# Questions for an antibody that meets a helix, a strand and an acidic loop

What is being bound, and by what? The target is a DUF1330 domain-containing protein from Sphingomonadales, possibly one domain of it. The binder is an antibody Fv, a heavy and a light variable domain, numbered sequentially along each chain.

Target sequence: MAAYFIASVTSHDDGWVADYQANVPPMVARFGGELICRSNQFERFEGEGAAPHYTVIIRFPAMADVQAFMACPDYAPFKVARIAGATSDIFAVAD

Starting binder, heavy then light: VH: QVQLVESGGGLVKPGGSLRLSCAASGFTSSKNLTNWVRQAPGKGLEWVGRIISVATSVTTDHAAPVKGRFAISRDDSENTLYLQMNSLKTEDTAVYYCTTPIVVRDEGFLAIFPVWGQGTMVTVSS VL: DIQMTQSPSSLSASVGDRVTITCRAGQSVYDDLNWYQQKPGKAPKLLIYAADELASGVPSRFSGSGSGTDFTLTISSLQREDFATYYCQQYWAFTSFGGGTKVEIK

Co-folded model of the target and the binder:
Amino acid sequence: MAAYFIASVTSHDDGWVADYQANVPPMVARFGGELICRSNQFERFEGEGAAPHYTVIIRFPAMADVQAFMACPDYAPFKVARIAGATSDIFAVAD
Amino acid sequence: QVQLVESGGGLVKPGGSLRLSCAASGFTSSKNLTNWVRQAPGKGLEWVGRIISVATSVTTDHAAPVKGRFAISRDDSENTLYLQMNSLKTEDTAVYYCTTPIVVRDEGFLAIFPVWGQGTMVTVSS
Amino acid sequence: DIQMTQSPSSLSASVGDRVTITCRAGQSVYDDLNWYQQKPGKAPKLLIYAADELASGVPSRFSGSGSGTDFTLTISSLQREDFATYYCQQYWAFTSFGGGTKVEIK
């Protein structure tokens, strides 16, 4: 069953972005992840809160692959840098 | 408002060395200073190498023709990217550019695109 | 690391012609693709970023299209000042360039 990784990110210090974008996509691909959507065109239909700067949707082969990516030691430094420079809301759903 | 200025080019004999500098202004972080690109006279653009920081490590990669001869370093306190060129060959004759990605937020758009300096000429001949 | 194959390597066209240049990536680079114009003795000038976004000050006769692996730069009506070499560049993973397309005006 496919799993959809969904991340909404608002950057407060963009110093992490270039390194993240250059290095993380190959890691996502290593675990079978495929970019479905990357957009900064936000429209709120219900609910409250500020619009995120951008939202990413990635399809993985299974939830276990999302978990493996998130736990990958190679990803950890980029994850730490993102958390330091941005506010993120990240979750995954099984299909 | 971001400006990059390369310097250190000049005439050098085969086997010699030069150190190129790329100074940036208009940035708050030197991590954006990552790549060297060169262009031989009448030829296309050729990537030379890059430097990135990953946690406490620094990683560099170089194109095959320059591997082992060129070294990239970055001085975060001076907001400067360096290219140390050793054992120079005539085929290293080129204009050398530094590039740096910038993050653009424009009408909800977040993208990265490179900014280029004007280049510095390196001529390797006897 | 991502190989970029640009074609044609050169072309000749007349003022007013529609010119199309293509760029193919060895793997998907999504929309992270730039186009540059370079005139002799000058640094490259950004024309298009994010595959289809026109850079500030660039005439509307230039346009970009494509996503994933196949990209196109179009000049709808070639002008004398468009004599130049054009490069594509991906920035999805590190960066790499196409081999260039020299546009010569007859």

Where do they meet? The target offers a helix from W16 to N23, a second helical stretch around P25 to A29, the P77–F78 corner, strand residues such as L35, R38, H53 and Y54, and the acidic loop residue D14. In the starting model, heavy R105 pairs with target D14, heavy I52 lies against target D19, and light Y30 and W92 cover target L35.

How is a change judged? Structures and outcomes alike are computed, not measured: each shift in binding reflects how well a structure prediction model rates that variant's interface. Whether any of these designs really binds is unknown.

## The tip of heavy CDR-H3

What happens when heavy F109, an aromatic residue in CDR-H3 resting against target N40, is shortened by F109L? The mutant is less likely to bind, by the model, so the starting design remains the working design. The model finds no settled placement for L109, so its contacts cannot explain the drop.

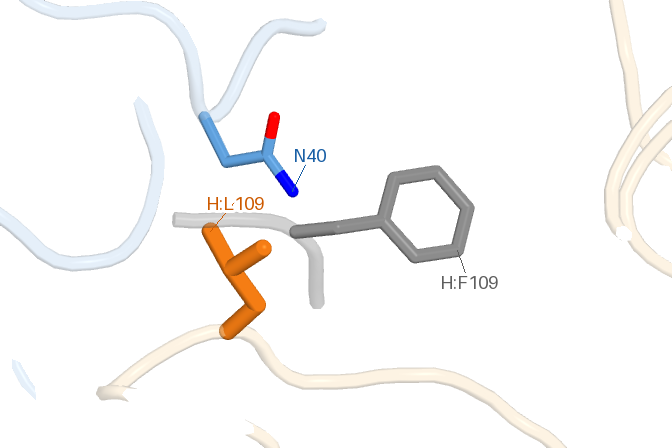
Close-up of heavy F109L near target N40, with the old side chain gray, the new one orange and the target's residues blue. Each close-up shows one of several predicted models, with close polar atoms joined by dashes; some don't hold up in repeat predictions, and the text doesn't count them.

Can the neighboring residue be small and polar while the light chain gains a little bulk? The double mutant is heavy L110S + light A93V. Heavy L110 packs against target Y54, and light A93, in CDR-L3, only grazes target P26. Predicted binding is far weaker, and the working design stands. Neither new residue is placed with confidence. Serine gives up leucine's greasy surface, which may contribute, but the two substitutions are not separated.

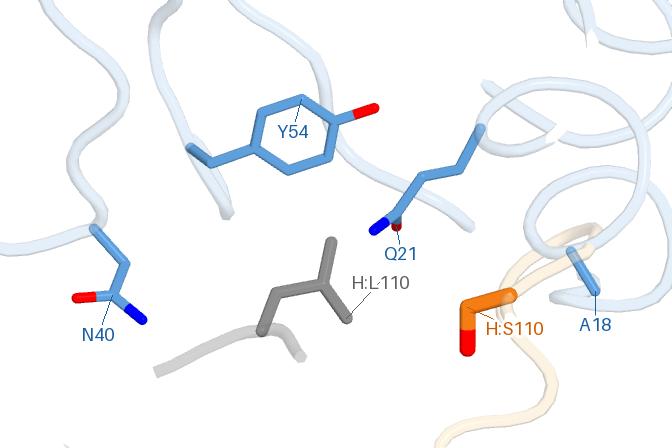
Close-up of heavy L110S laid onto the earlier design's pose, with target A18, Q21, N40 and Y54.

How does the loop respond to heavy V103K + R105H? Heavy V103 packs on target D14 and V17. Heavy R105 forms a salt bridge with D14, hydrogen bonds to H53 and the backbone of S11, and also lies against H53. This mutant is predicted to bind far more weakly and is set aside. Its new side chains have no reliable placement. Histidine carries a positive charge less dependably than arginine, which may weaken the pairing with D14, though the lysine could equally be at fault.

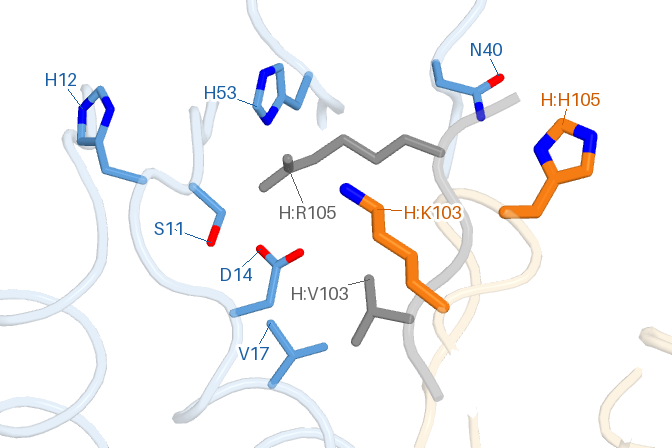
Close-up of heavy V103K and R105H laid onto the earlier design's pose, with target S11, H12, D14, V17, N40 and H53.

## Heavy CDR-H2 over D19, and the H3 tip again

Does the greasy heavy I52, packed on target D19 from CDR-H2, do better as threonine? I52T is expected to be a stronger binder and becomes the working design. T52 still packs on D19, but the whole pose shifts. Heavy S53 and T56 now hydrogen-bond to D19 and heavy L33 packs on A18, while heavy V54 leaves P77 and F78. A smaller, polar side chain probably suits the acidic D19 better than isoleucine.

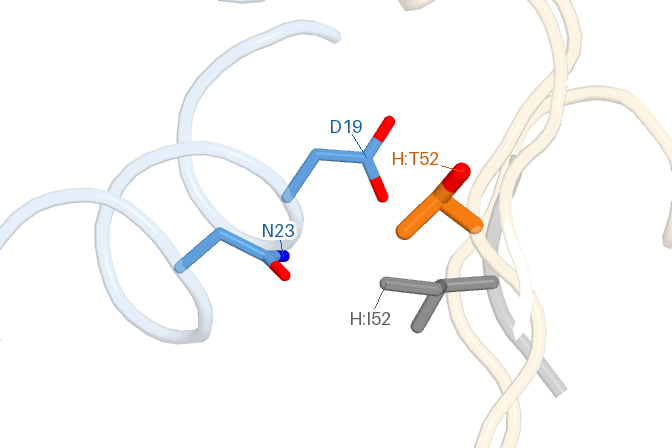
Close-up of heavy I52T, with target D19 and N23.

In this shifted pose, what does F109L do? Heavy F109 now packs on target S11, V17 and Y54 rather than N40. Predicted binding is stronger this time, and the mutant is carried forward. L109 keeps all three contacts and adds W16. The smaller leucine may simply fit this new setting better; the same substitution fares differently because its surroundings have changed.

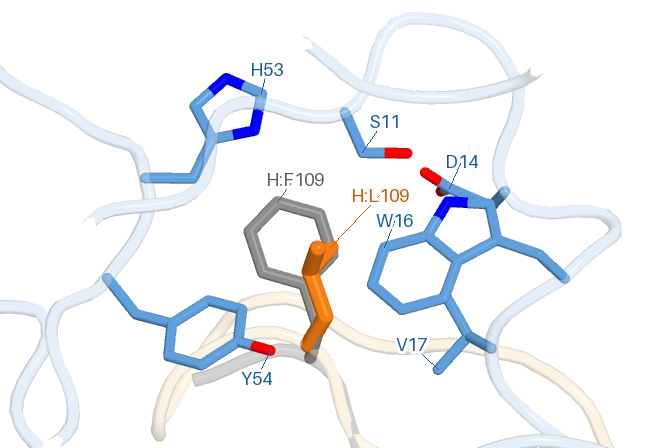
Close-up of heavy F109L in the shifted pose, with target S11, D14, W16, V17, H53 and Y54.

Could that position take a proline while CDR-H2 becomes greasier? The pair is heavy T59I + L109P. Heavy T59 lightly touches target N23, and L109 packs on S11, W16, V17 and Y54. By the model, the mutant is about as likely to bind as before, so the working design is kept. I59 reaches F78, while P109 retains only V17 and Y54. Elsewhere, heavy T52 gains a hydrogen bond to N23 but heavy T56 loses D19 and F78. Gains and losses may roughly cancel.

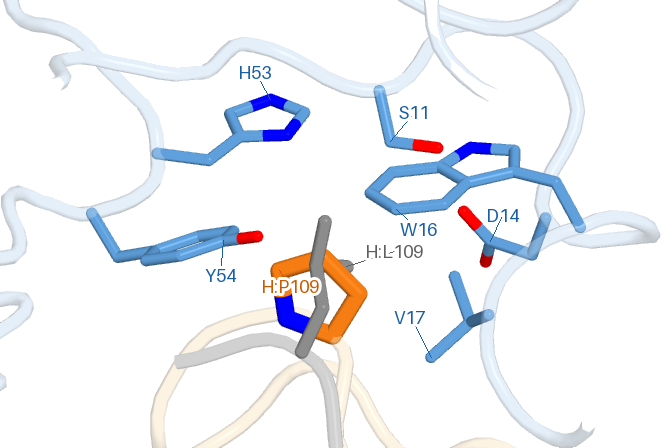
Close-up of heavy L109P, with target S11, D14, W16, V17, H53 and Y54.

Would a positive charge near D19 help, alongside a larger ring in H3? The mutant is heavy S53R + L110F. Heavy S53 hydrogen-bonds to target D19 through both its backbone and its side chain; heavy L110 has only slight contact with V17 and Q21. The pair is expected to be a weaker binder and is not kept. R53 merely skims D19 despite the opposite charge, F110 makes light contact with Q21 and R38, and heavy T56 loses D19. Arginine's bulk may not suit serine's place, but the pair leaves the blame unassigned.

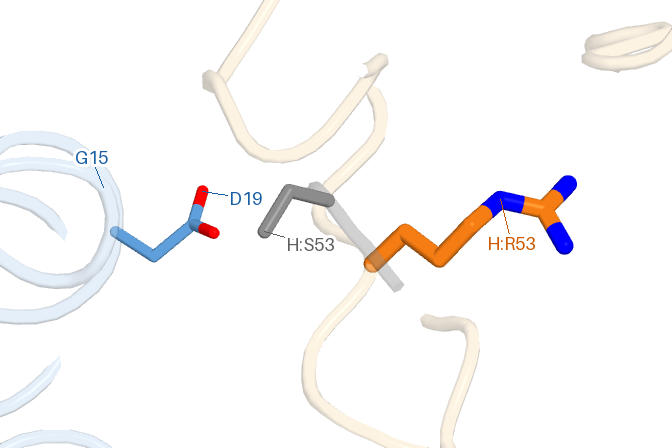
Close-up of heavy S53R, with target G15 and D19.

## Light CDR-L3 beside A22, and the charges at D14 and R38

Can heavy R105 become lysine while light Y91 becomes proline? In R105K + light Y91P, the arginine being replaced holds target D14, H53 and the backbone of S11, and the CDR-L3 tyrosine packs on Q21. The model rates this mutant more likely to bind, and it becomes the working design. K105 keeps the D14 salt bridge and the packing on H53 but loses the hydrogen bonds. P91 hardly meets A22, yet light Y30 now packs on P25 and V28. Lysine's retained positive charge may limit the cost there; this test alone cannot say which substitution helps.

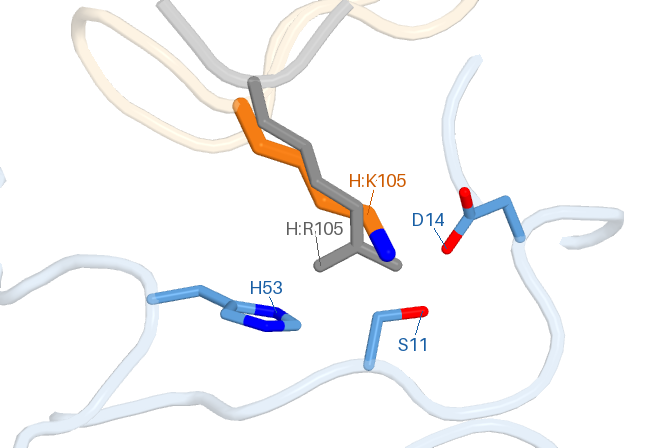
Close-up of heavy R105K, with target S11, D14 and H53.

What if only the light-chain half is undone, with P91Y? Light P91 has little direct contact, just a light touch on target A22. Predicted binding is far weaker, so the proline stays. Y91 regains its packing on Q21 and light W92 gains L35, but light Y30 leaves P25 and V28, and heavy L109 loses its backbone hydrogen bond to Q21. Proline's stiff backbone may help hold the loop in a useful shape, a benefit that its own contacts would not show.

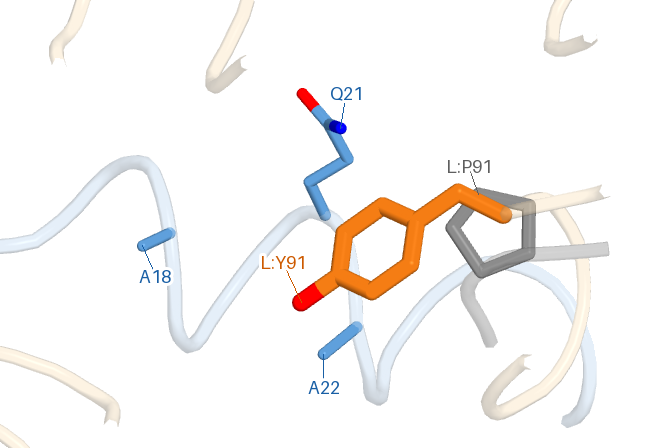
Close-up of light P91Y, with target A18, Q21 and A22.

Is heavy L110, which now packs on target R38, better replaced by an acid? With L110E, predicted binding is essentially unchanged, and the working design keeps its leucine. E110 forms a salt bridge with R38. Opposite charges suit each other, but that gain may only offset the loss of leucine's packing.

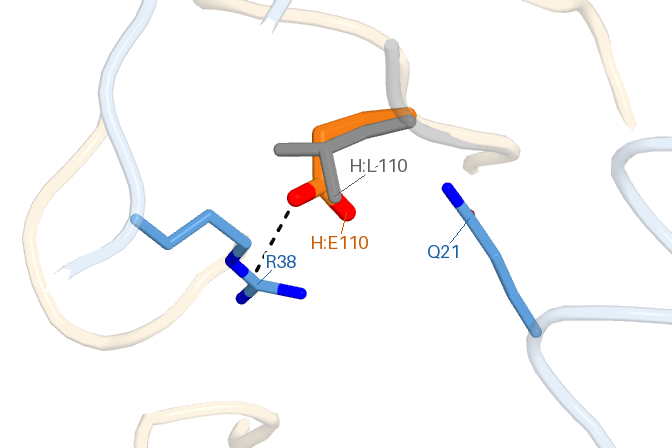
Close-up of heavy L110E, with target Q21 and R38.

Would any small residue serve at light 91? P91A tests this, again starting from a proline that only brushes target A22. The mutant is predicted to bind far more weakly and is dropped. A91 has no steady target contact. Light Y30 loses P25, V28 and the backbone of A29, although heavy R50 regains A22 and light W92 regains L35. Alanine is small but lacks proline's stiffness, which again points to loop shape as the likely reason.

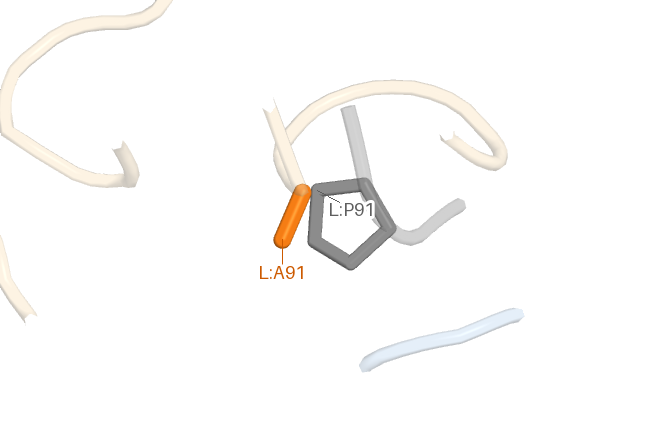
Close-up of light P91A, where no target residue is close enough to be drawn.

## Heavy CDR-H3 across S11, D14 and R38, with its neighbors

What follows from restoring arginine and enlarging the neighbor at once, with heavy K105R + L110F? Heavy K105 pairs with target D14 and packs on H53, and L110 packs on R38. This mutant is expected to be a stronger binder and becomes the working design. R105 keeps the salt bridge and recovers hydrogen bonds to H53 and the backbone of S11; F110 still packs on R38. Arginine's extra hydrogen-bonding capacity is a plausible help, but the ring may matter too.

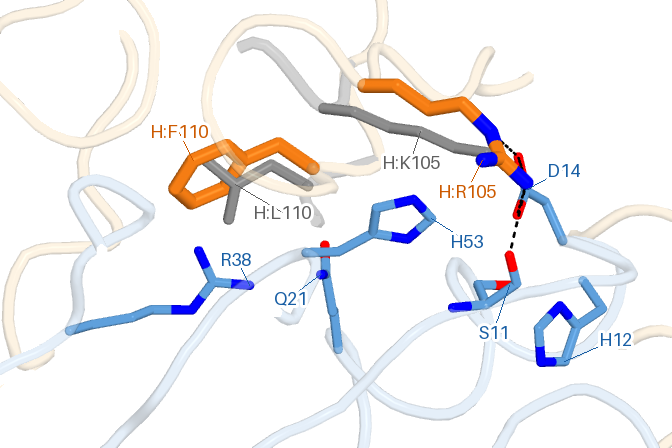
Close-up of heavy K105R and L110F, with target S11, H12, D14, Q21, R38 and H53.

Can CDR-H1 carry an acid while CDR-L1 gains a ring? The mutant is heavy L33D + light D31Y. Heavy L33 packs on target A18, and light D31 only just reaches L35. Predicted binding falls far, and the working design is unchanged. The model places neither new residue with confidence. A charged aspartate is a poor substitute for leucine against an alanine, which may explain part of the fall, but the light-chain change is not ruled out.

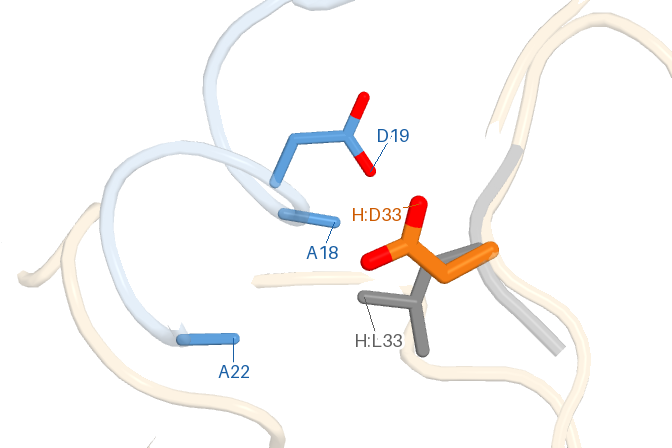
Close-up of heavy L33D laid onto the earlier design's pose, with target A18, D19 and A22.

Does a hydroxyl on the ring at heavy 110 matter? F110Y alters the phenylalanine that packs on target R38. The model sees no real difference, and F110 is retained. Y110 still packs on R38 and adds a hydrogen bond to it. The aromatic surface is preserved, and the extra polar contact appears to bring little net benefit.

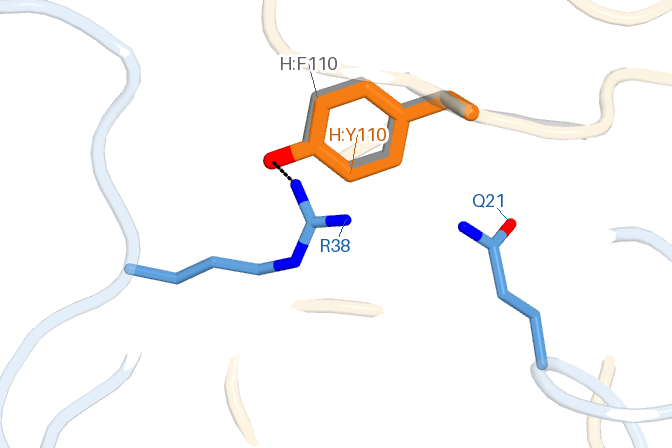
Close-up of heavy F110Y, with target Q21 and R38.

Can heavy T52, packed on target D19, be acidic instead? T52E leaves predicted binding about level, so threonine stays. E52 hydrogen-bonds to N23 but brings a like charge close to D19. Heavy V54 gains D19, P77 and F78, while heavy S53 and T56 lose their hydrogen bonds to D19. The new contacts may offset the repulsion and those losses.

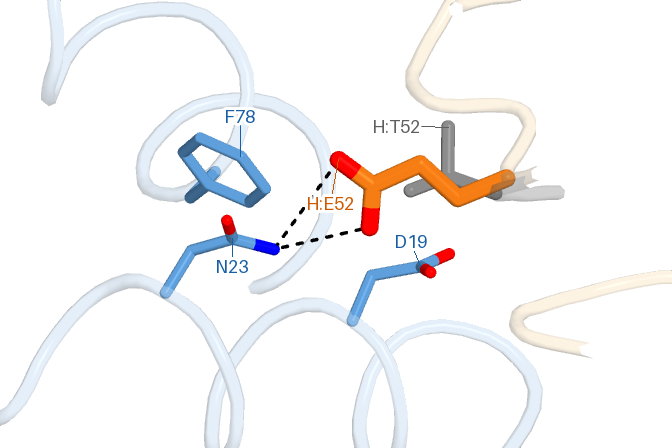
Close-up of heavy T52E, with target D19, N23 and F78.

Is there room for a side chain at heavy G108, whose backbone hydrogen-bonds to target R38? G108H is predicted to bind more weakly and is not carried forward. H108 packs on Y54, and light D32 gains a salt bridge with R38. In return, the backbone bond from position 108 disappears, heavy L109 loses its backbone bonds to Q21 and R38, and heavy A111 leaves V17. The added bulk probably disturbs the tight run of backbone contacts.

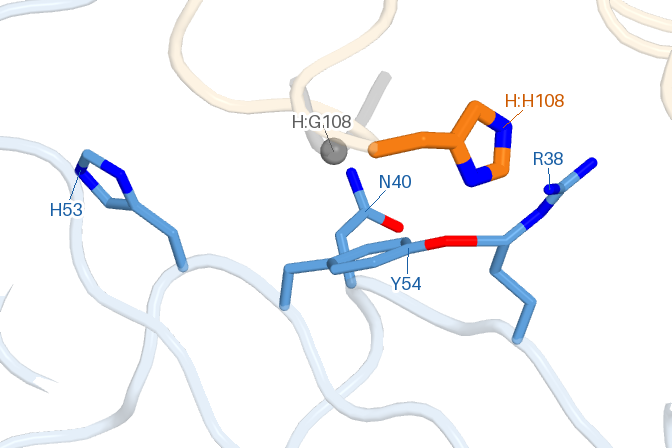
Close-up of heavy G108H, with target R38, N40, H53 and Y54.

## The whole interface

Which design is the overall best? It is the one formed by heavy K105R + L110F. Compared with the start, it carries heavy I52T, F109L and L110F, and light Y91P; heavy 105 is arginine again. It is expected to be a far stronger binder than the starting design, and its modelled interface is confident.

Final binder, heavy then light: VH: QVQLVESGGGLVKPGGSLRLSCAASGFTSSKNLTNWVRQAPGKGLEWVGRITSVATSVTTDHAAPVKGRFAISRDDSENTLYLQMNSLKTEDTAVYYCTTPIVVRDEGLFAIFPVWGQGTMVTVSS VL: DIQMTQSPSSLSASVGDRVTITCRAGQSVYDDLNWYQQKPGKAPKLLIYAADELASGVPSRFSGSGSGTDFTLTISSLQREDFATYYCQQPWAFTSFGGGTKVEIK

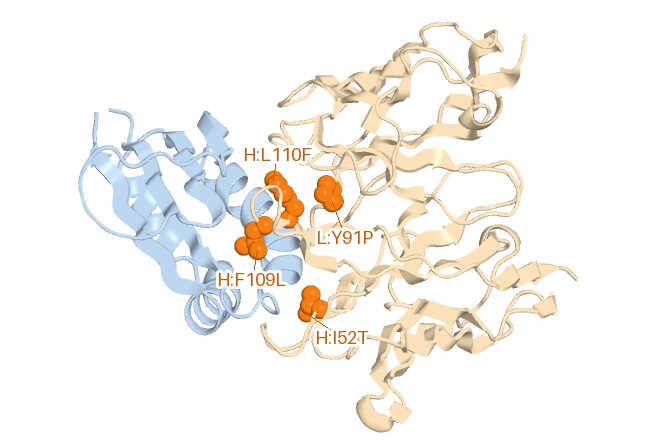
The whole final complex, with the target pale blue, the binder pale orange and the side chains that differ from the start shown as orange spheres.

## What this target wants from a binder

Which positions carry the interface, and what do they need? At target D14, the predictions favor a positive side chain at heavy 105. Arginine also reaches S11 and H53; lysine is workable, while histidine appears only in a failing pair. Around D19, they favor small, polar residues: threonine at heavy 52, with S53 and T56 alongside. Glutamate at 52 brings no gain, and arginine at 53 is doubtful, having been tried only in a pair.

Along V17, W16 and Y54, leucine at heavy 109 is favored once the pose has shifted, though not before. Beside A18, greasy L33 looks worth keeping. Against R38, heavy 110 is tolerant: leucine and glutamate score alike in one setting, phenylalanine and tyrosine in another. Serine there is seen only in a poor pair.

What should be avoided? The predictions disfavor a bulky side chain at heavy 108, where glycine lets the backbone sit close, and disfavor replacing proline at light 91, even though it touches little. Light Y30 and W92, which cover the P25 region, are never varied, so keeping them is a precaution rather than a tested lesson. The broadest lesson is that a residue's value depends on the pose around it, so a substitution that fails once may deserve another look after the interface moves.